Variants of a nanobody designed against ArsD

The target is the arsenical resistance operon trans-acting repressor ArsD from Bacillota.

Target sequence: MKKLELFEPAMCCSTGVCGPSVDEELLMVTSVFETFEGLDSVDASRHNLTSDPDAFVNQPTILKLLQEKGNDILPVTLLDGEIVKEGSYPTLEEFGKYGDVHFVTQSASNSGGCCGGNSGNEGCC

Starting nanobody, numbered sequentially rather than by an antibody scheme: QLQLVESGGGLVQAGGSMRLSCAASRNVHFKYEGWHRQAPGKQRELVAKIHRILLLYADSVKGRFTISRDNTKNTVYLQMNSLKVEDTAVYYCAAYDEEVGTDYWGQGTQVTVSS

All structures and outcomes here are computed predictions, and none has been measured experimentally.

The first mutant is I50V/L56H, in the binder's CDR2. I50 only grazes target Q106, while L56 rests against target T35, V101 and F103. Once these edits are made, the binder is predicted to hold the target more loosely. No reliable bound arrangement emerges. Polar histidine may suit that largely nonpolar patch poorly, but the two edits cannot be separated. The starting design remains the current lead.

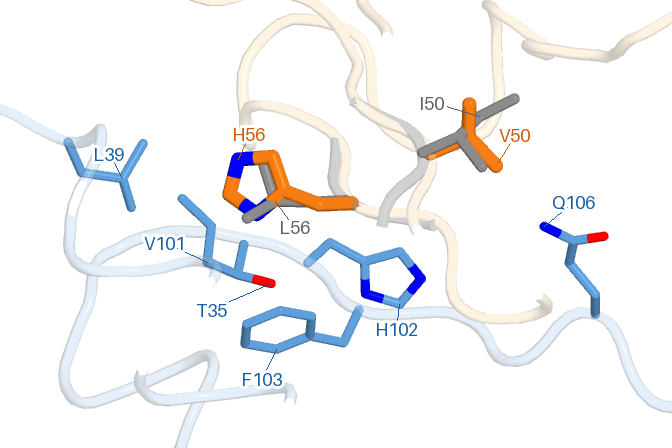
I50V/L56H overlaid on the earlier pose, with old side chains gray, new ones orange and target residues, including T35, V101, F103 and Q106, blue. Each close-up shows one of several predicted models, with close polar atoms joined by dashes; the text goes by what most predictions agree on, which may be fewer bonds.

L56F changes only the leucine that touches target T35, V101 and F103. I'd call it a loser for predicted binding. This mutant also lacks a trustworthy pose. Phenylalanine is hydrophobic too, so the trouble may be its broad, rigid ring.

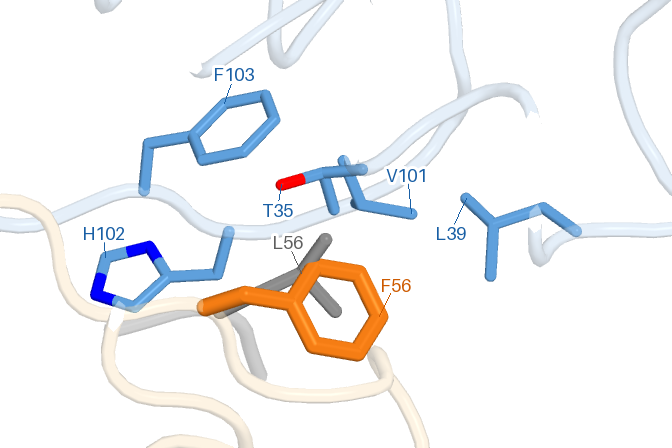
L56F beside target T35, L39, V101 and F103.

L56M offers methionine to the same target patch. With this edit, the binder is expected to bind more avidly. M56 keeps leucine's partners and also reaches target F36, although binder R52 loses its salt bridge to target E34. A flexible, unbranched chain probably fits where a branch or ring cannot. This mutant becomes the current lead.

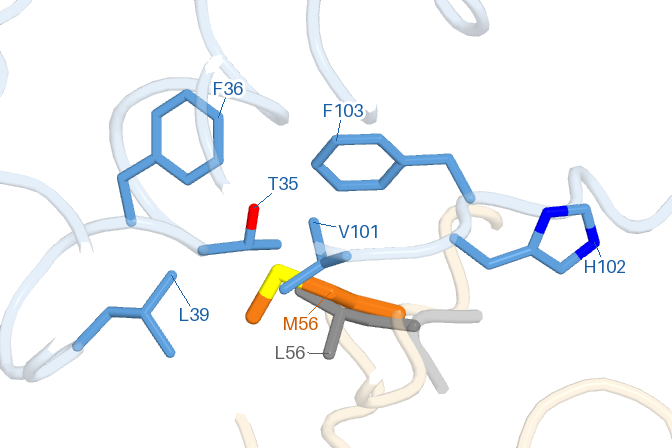
L56M beside target T35, F36, V101 and F103.

L55W replaces a leucine that lies against target V104 and Q106 and shares a backbone hydrogen bond with V104. This edit strongly disfavors modelled binding. There is no dependable pose to inspect, but tryptophan's bulk may keep the two backbones from pairing.

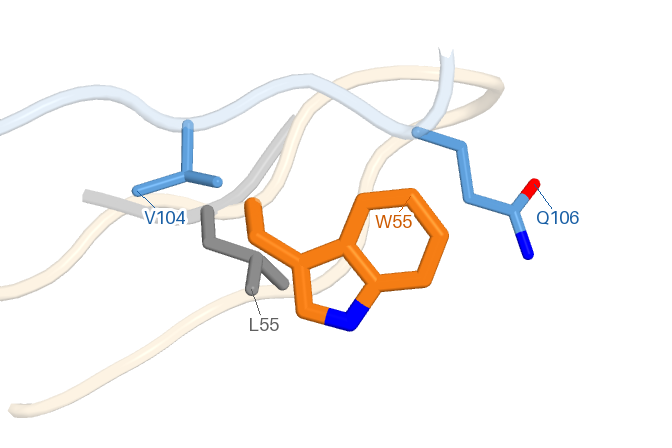
L55W beside target V104 and Q106.

I53D alters a residue whose contact is a backbone hydrogen bond with target Q106. Once aspartate is in place, the predicted grip tightens. D53 retains the bond and now also rests against Q106. Isoleucine had no evident hydrophobic partner, so a small, charged side chain may be more comfortable here. The current lead now carries I53D/L56M.

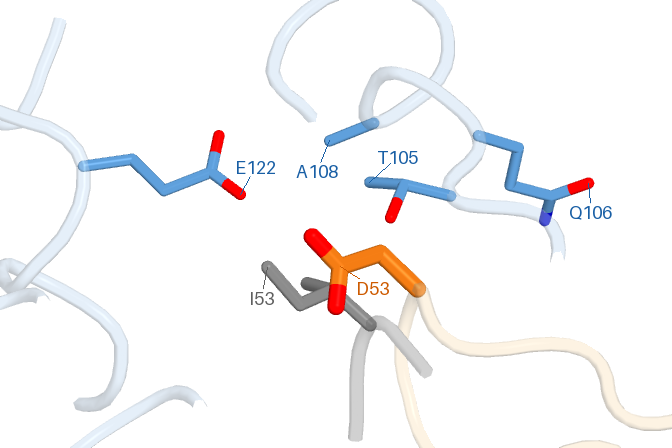
I53D near target T105, Q106 and A108.

D53Q/L54H changes that aspartate beside target Q106, along with the leucine nestled among target S31, V32, L92 and F103. I'd call the pair a heavy loser in the predictions. The binder can no longer be placed with confidence. Putting histidine in a mostly hydrophobic pocket is a plausible cost, though D53Q may contribute.

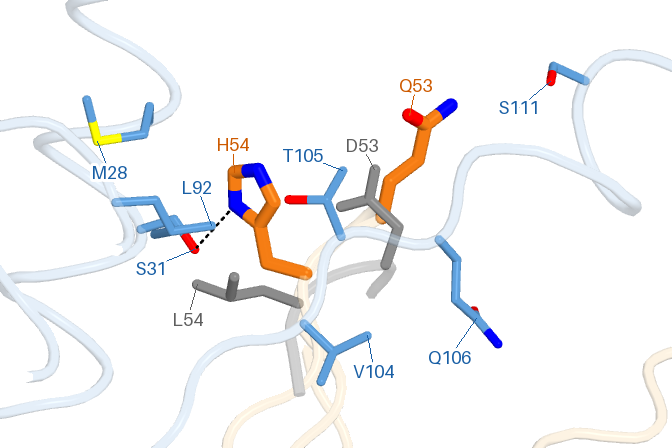
D53Q/L54H near target S31, L92, V104 and Q106.

K49F replaces a CDR2 lysine that leans on target T35 and hydrogen-bonds to the backbone of target T35 and E37. With K49F, the binder is expected to bind far less avidly. No convincing complex results. Phenylalanine's side chain cannot donate hydrogen bonds to backbone carbonyls, so the edit probably removes a polar anchor.

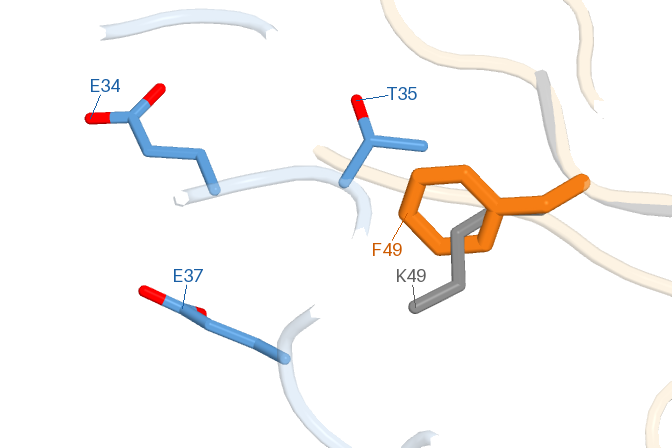
K49F overlaid on the earlier pose, beside target E34, T35 and E37.

R52L changes an arginine that, in the current lead, merely brushes target Q106. This edit has a roughly neutral influence on computed binding. Leucine makes the same glancing contact, suggesting that neither side chain contributes much. The current lead keeps R52.

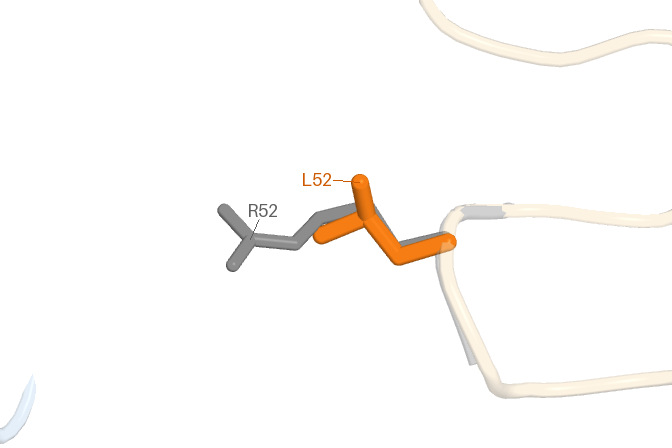
R52L with the old binder overlaid on the new pose and no target residue near enough to draw.

L54I/L55N edits neighboring leucines, the first touching target S31, V32, L92 and F103, the second target V104 and Q106. Once both are replaced, predicted binding is looser. I54 loses S31 and V32. N55 keeps the backbone bond and adds a hydrogen bond to Q106, but stops packing against V104. Elsewhere, binder R52 gains a backbone hydrogen bond to target Q106, while binder D53 and M56 lose their packing against target Q106 and F36, respectively. The new polar contacts apparently do not repay the lost packing.

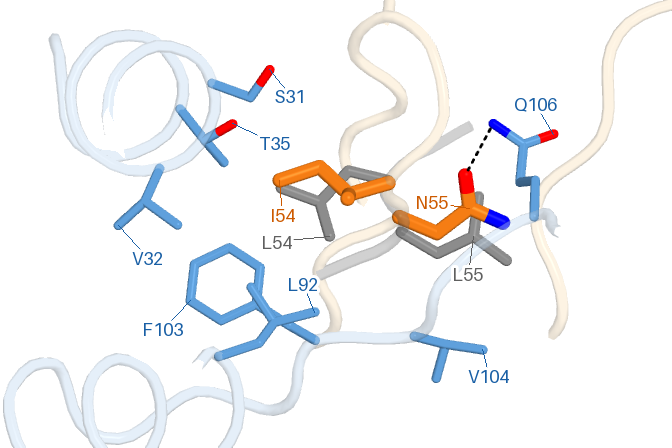
L54I/L55N among target S31, V32, L92, F103, V104 and Q106.

R52G/T102R pairs removal of the arginine that skims target Q106 with an edit to a CDR3 threonine that has no lasting target contact. I'd call this a winner for predicted binding. G52 still only skims Q106, and binder R102 finds no steady partner, so the contacts do not explain the gain. Glycine might ease the CDR2 turn, or arginine might complement the acidic target from a distance, but neither edit is tested alone. Both join the current lead.

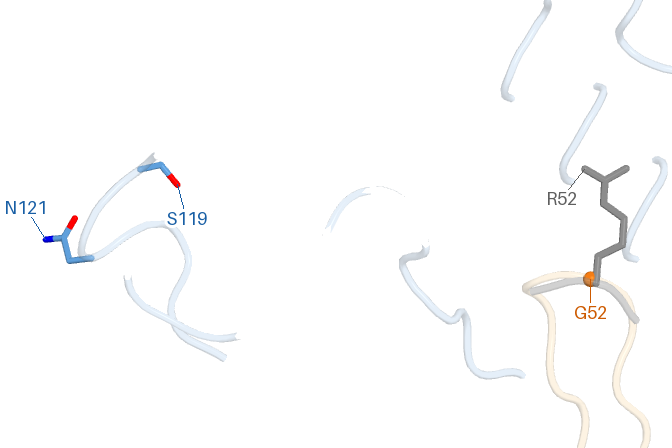
R52G near target S119 and N121.

Y57H replaces a CDR2 tyrosine that lies against target V104 and pairs its backbone with target H102. With histidine here, the binder is expected to bind less avidly. The backbone bond survives, but the V104 contact disappears and binder M56 loses target F36, even as binder H51 gains packing against target S31. The larger ring probably helps seat this stretch of the binder.

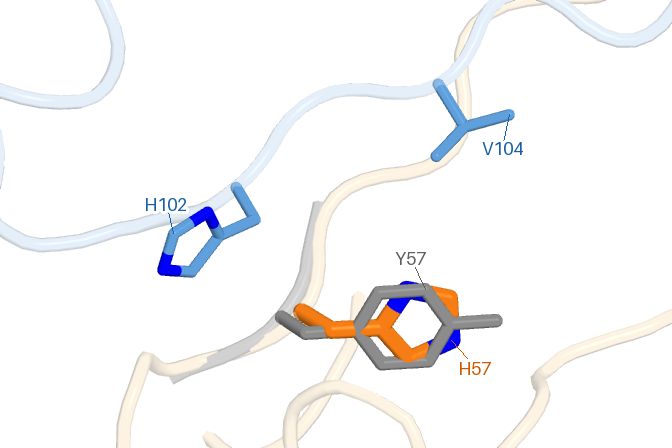
Y57H beside target H102 and V104.

L55M returns to the leucine lying across target V104 and Q106. This edit leaves modelled binding about where it was. Methionine preserves those contacts and the backbone bond, and also touches target T105. A medium-sized nonpolar chain seems sufficient, and an extra contact need not bring a gain. The current lead keeps L55.

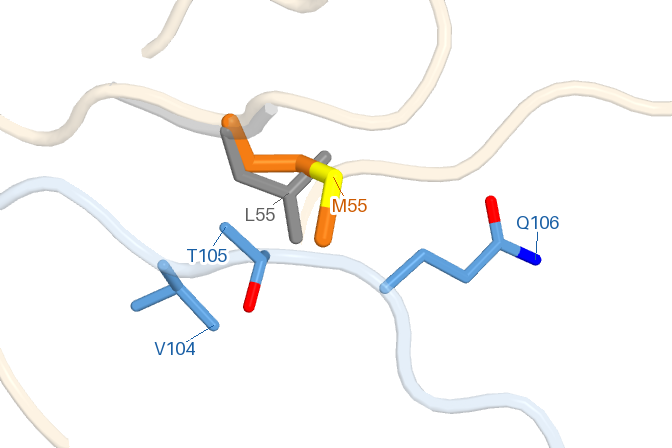
L55M beside target V104, T105 and Q106.

D53I restores the starting residue where the binder's backbone bonds to target Q106. Once isoleucine is back, the predicted hold is much looser. The bond persists, but binder M56 slips away from target F36. This agrees with the earlier preference for aspartate and suggests that position 53 influences how the whole loop sits.

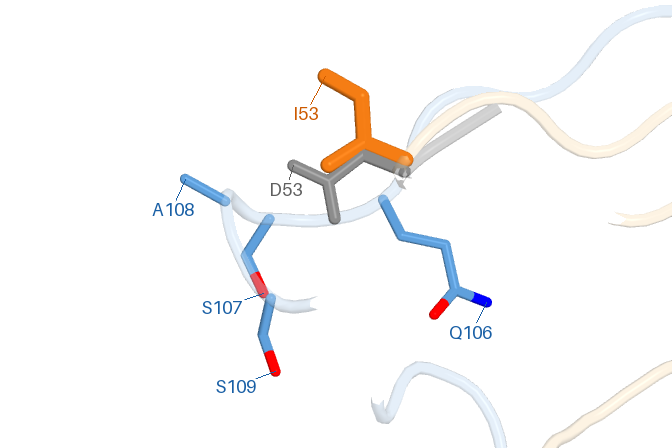
D53I with the old binder overlaid on the new pose, near target Q106, S107, A108 and S109.

L54I, now alone, changes the leucine held by target S31, V32, L92 and F103. I'd call it a major loser for computed binding. Isoleucine loses V32, binder K31 stops packing against target E34, and binder K49 loses its hydrogen bonds to target T35 and E37. Moving the side chain's branch closer to the backbone probably spoils the fit in this pocket.

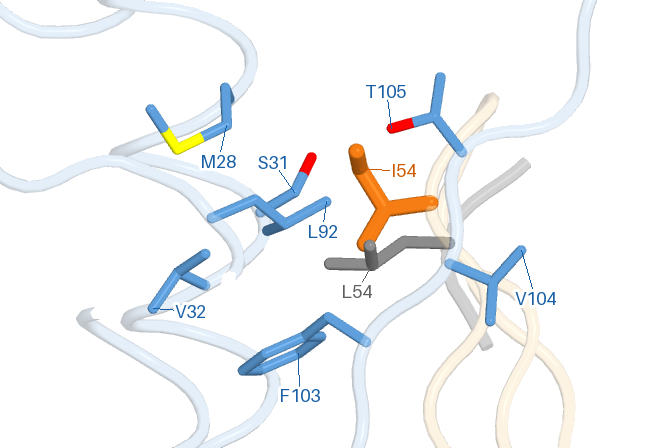
L54I among target S31, V32, L92 and F103.

H51R/M56L replaces a CDR2 histidine that hydrogen-bonds to target S31 and E34, and the methionine that now touches target T35, F36, L39, V101 and F103. With this pair, the binder is expected to bind less avidly. R51 forms a salt bridge with E34 but loses the S31 bond, and L56 reaches neither F36 nor L39. The earlier single edit at 56 suggests that losing methionine matters, while the effect of H51R remains uncertain.

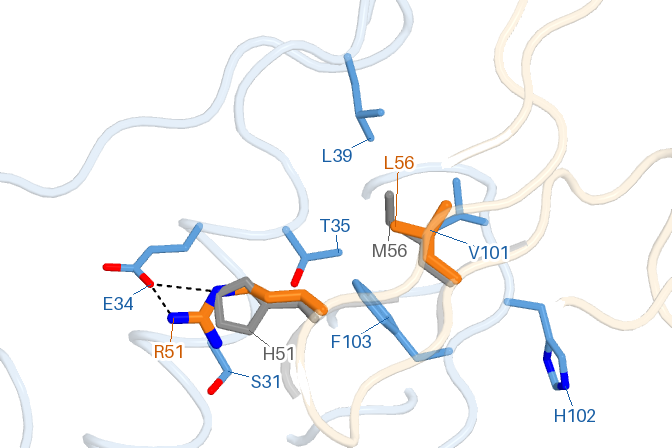
H51R/M56L near target S31, E34, T35, L39, V101 and F103.

D53Y/L54I changes the aspartate backbone-bonded to target Q106 and the leucine among target S31, V32, L92 and F103. Together these edits disfavor predicted binding. Y53 keeps the backbone bond, while I54 trades S31 and V32 for target M28. Binder K31 and K49 lose the same contacts as with L54I alone, but binder H51 and Y57 gain packing against target S31 and H102, respectively. Those gains may be why the setback is milder than for the single edit.

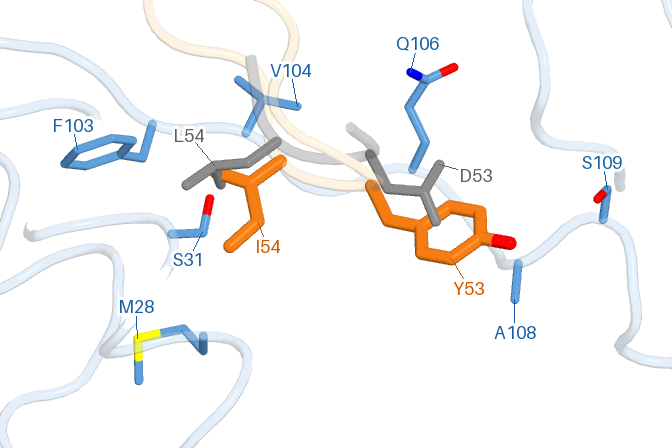
D53Y/L54I near target M28, S31, F103 and Q106.

The best design overall is R52G/I53D/L56M/T102R. It is predicted to bind far better than the start, with moderate confidence in its modelled interface.

Final sequence: QLQLVESGGGLVQAGGSMRLSCAASRNVHFKYEGWHRQAPGKQRELVAKIHGDLLMYADSVKGRFTISRDNTKNTVYLQMNSLKVEDTAVYYCAAYDEEVGRDYWGQGTQVTVSS

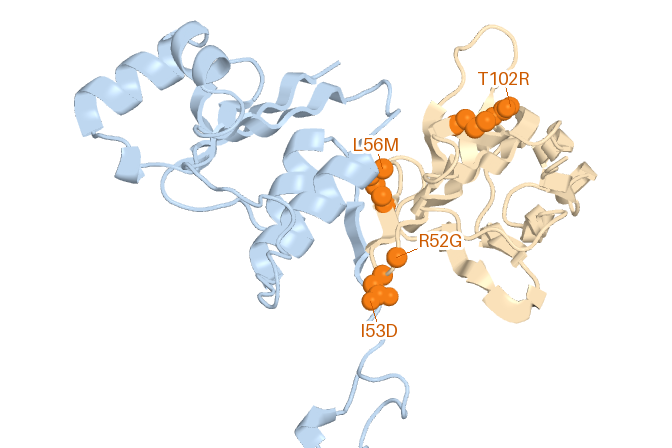
The final complex, with the target pale blue, the binder pale orange and side chains that differ from the start as orange spheres.

The predictions favor a binder whose CDR2 runs alongside the target's strand, with binder positions 53, 55 and 57 making backbone bonds to target Q106, V104 and H102. Along this stretch, they prefer aspartate at 53, leucine at 54 for the pocket around target V32, L92 and F103, and leucine or methionine at 55. They also favor methionine at 56, reaching toward target F36, and tyrosine at 57, against target V104.

Beside that core, the favored design keeps binder K49 and H51 for hydrogen bonds in and around the target helix bearing S31, E34 and T35. Binder G52 and R102 are supported only as a pair. The predictions argue against phenylalanine at 49, isoleucine at 53 or 54, tryptophan at 55, rings at 56 and histidine at 57. More tentatively, since the evidence comes from paired edits, they also discourage polar replacements at 54 and 55.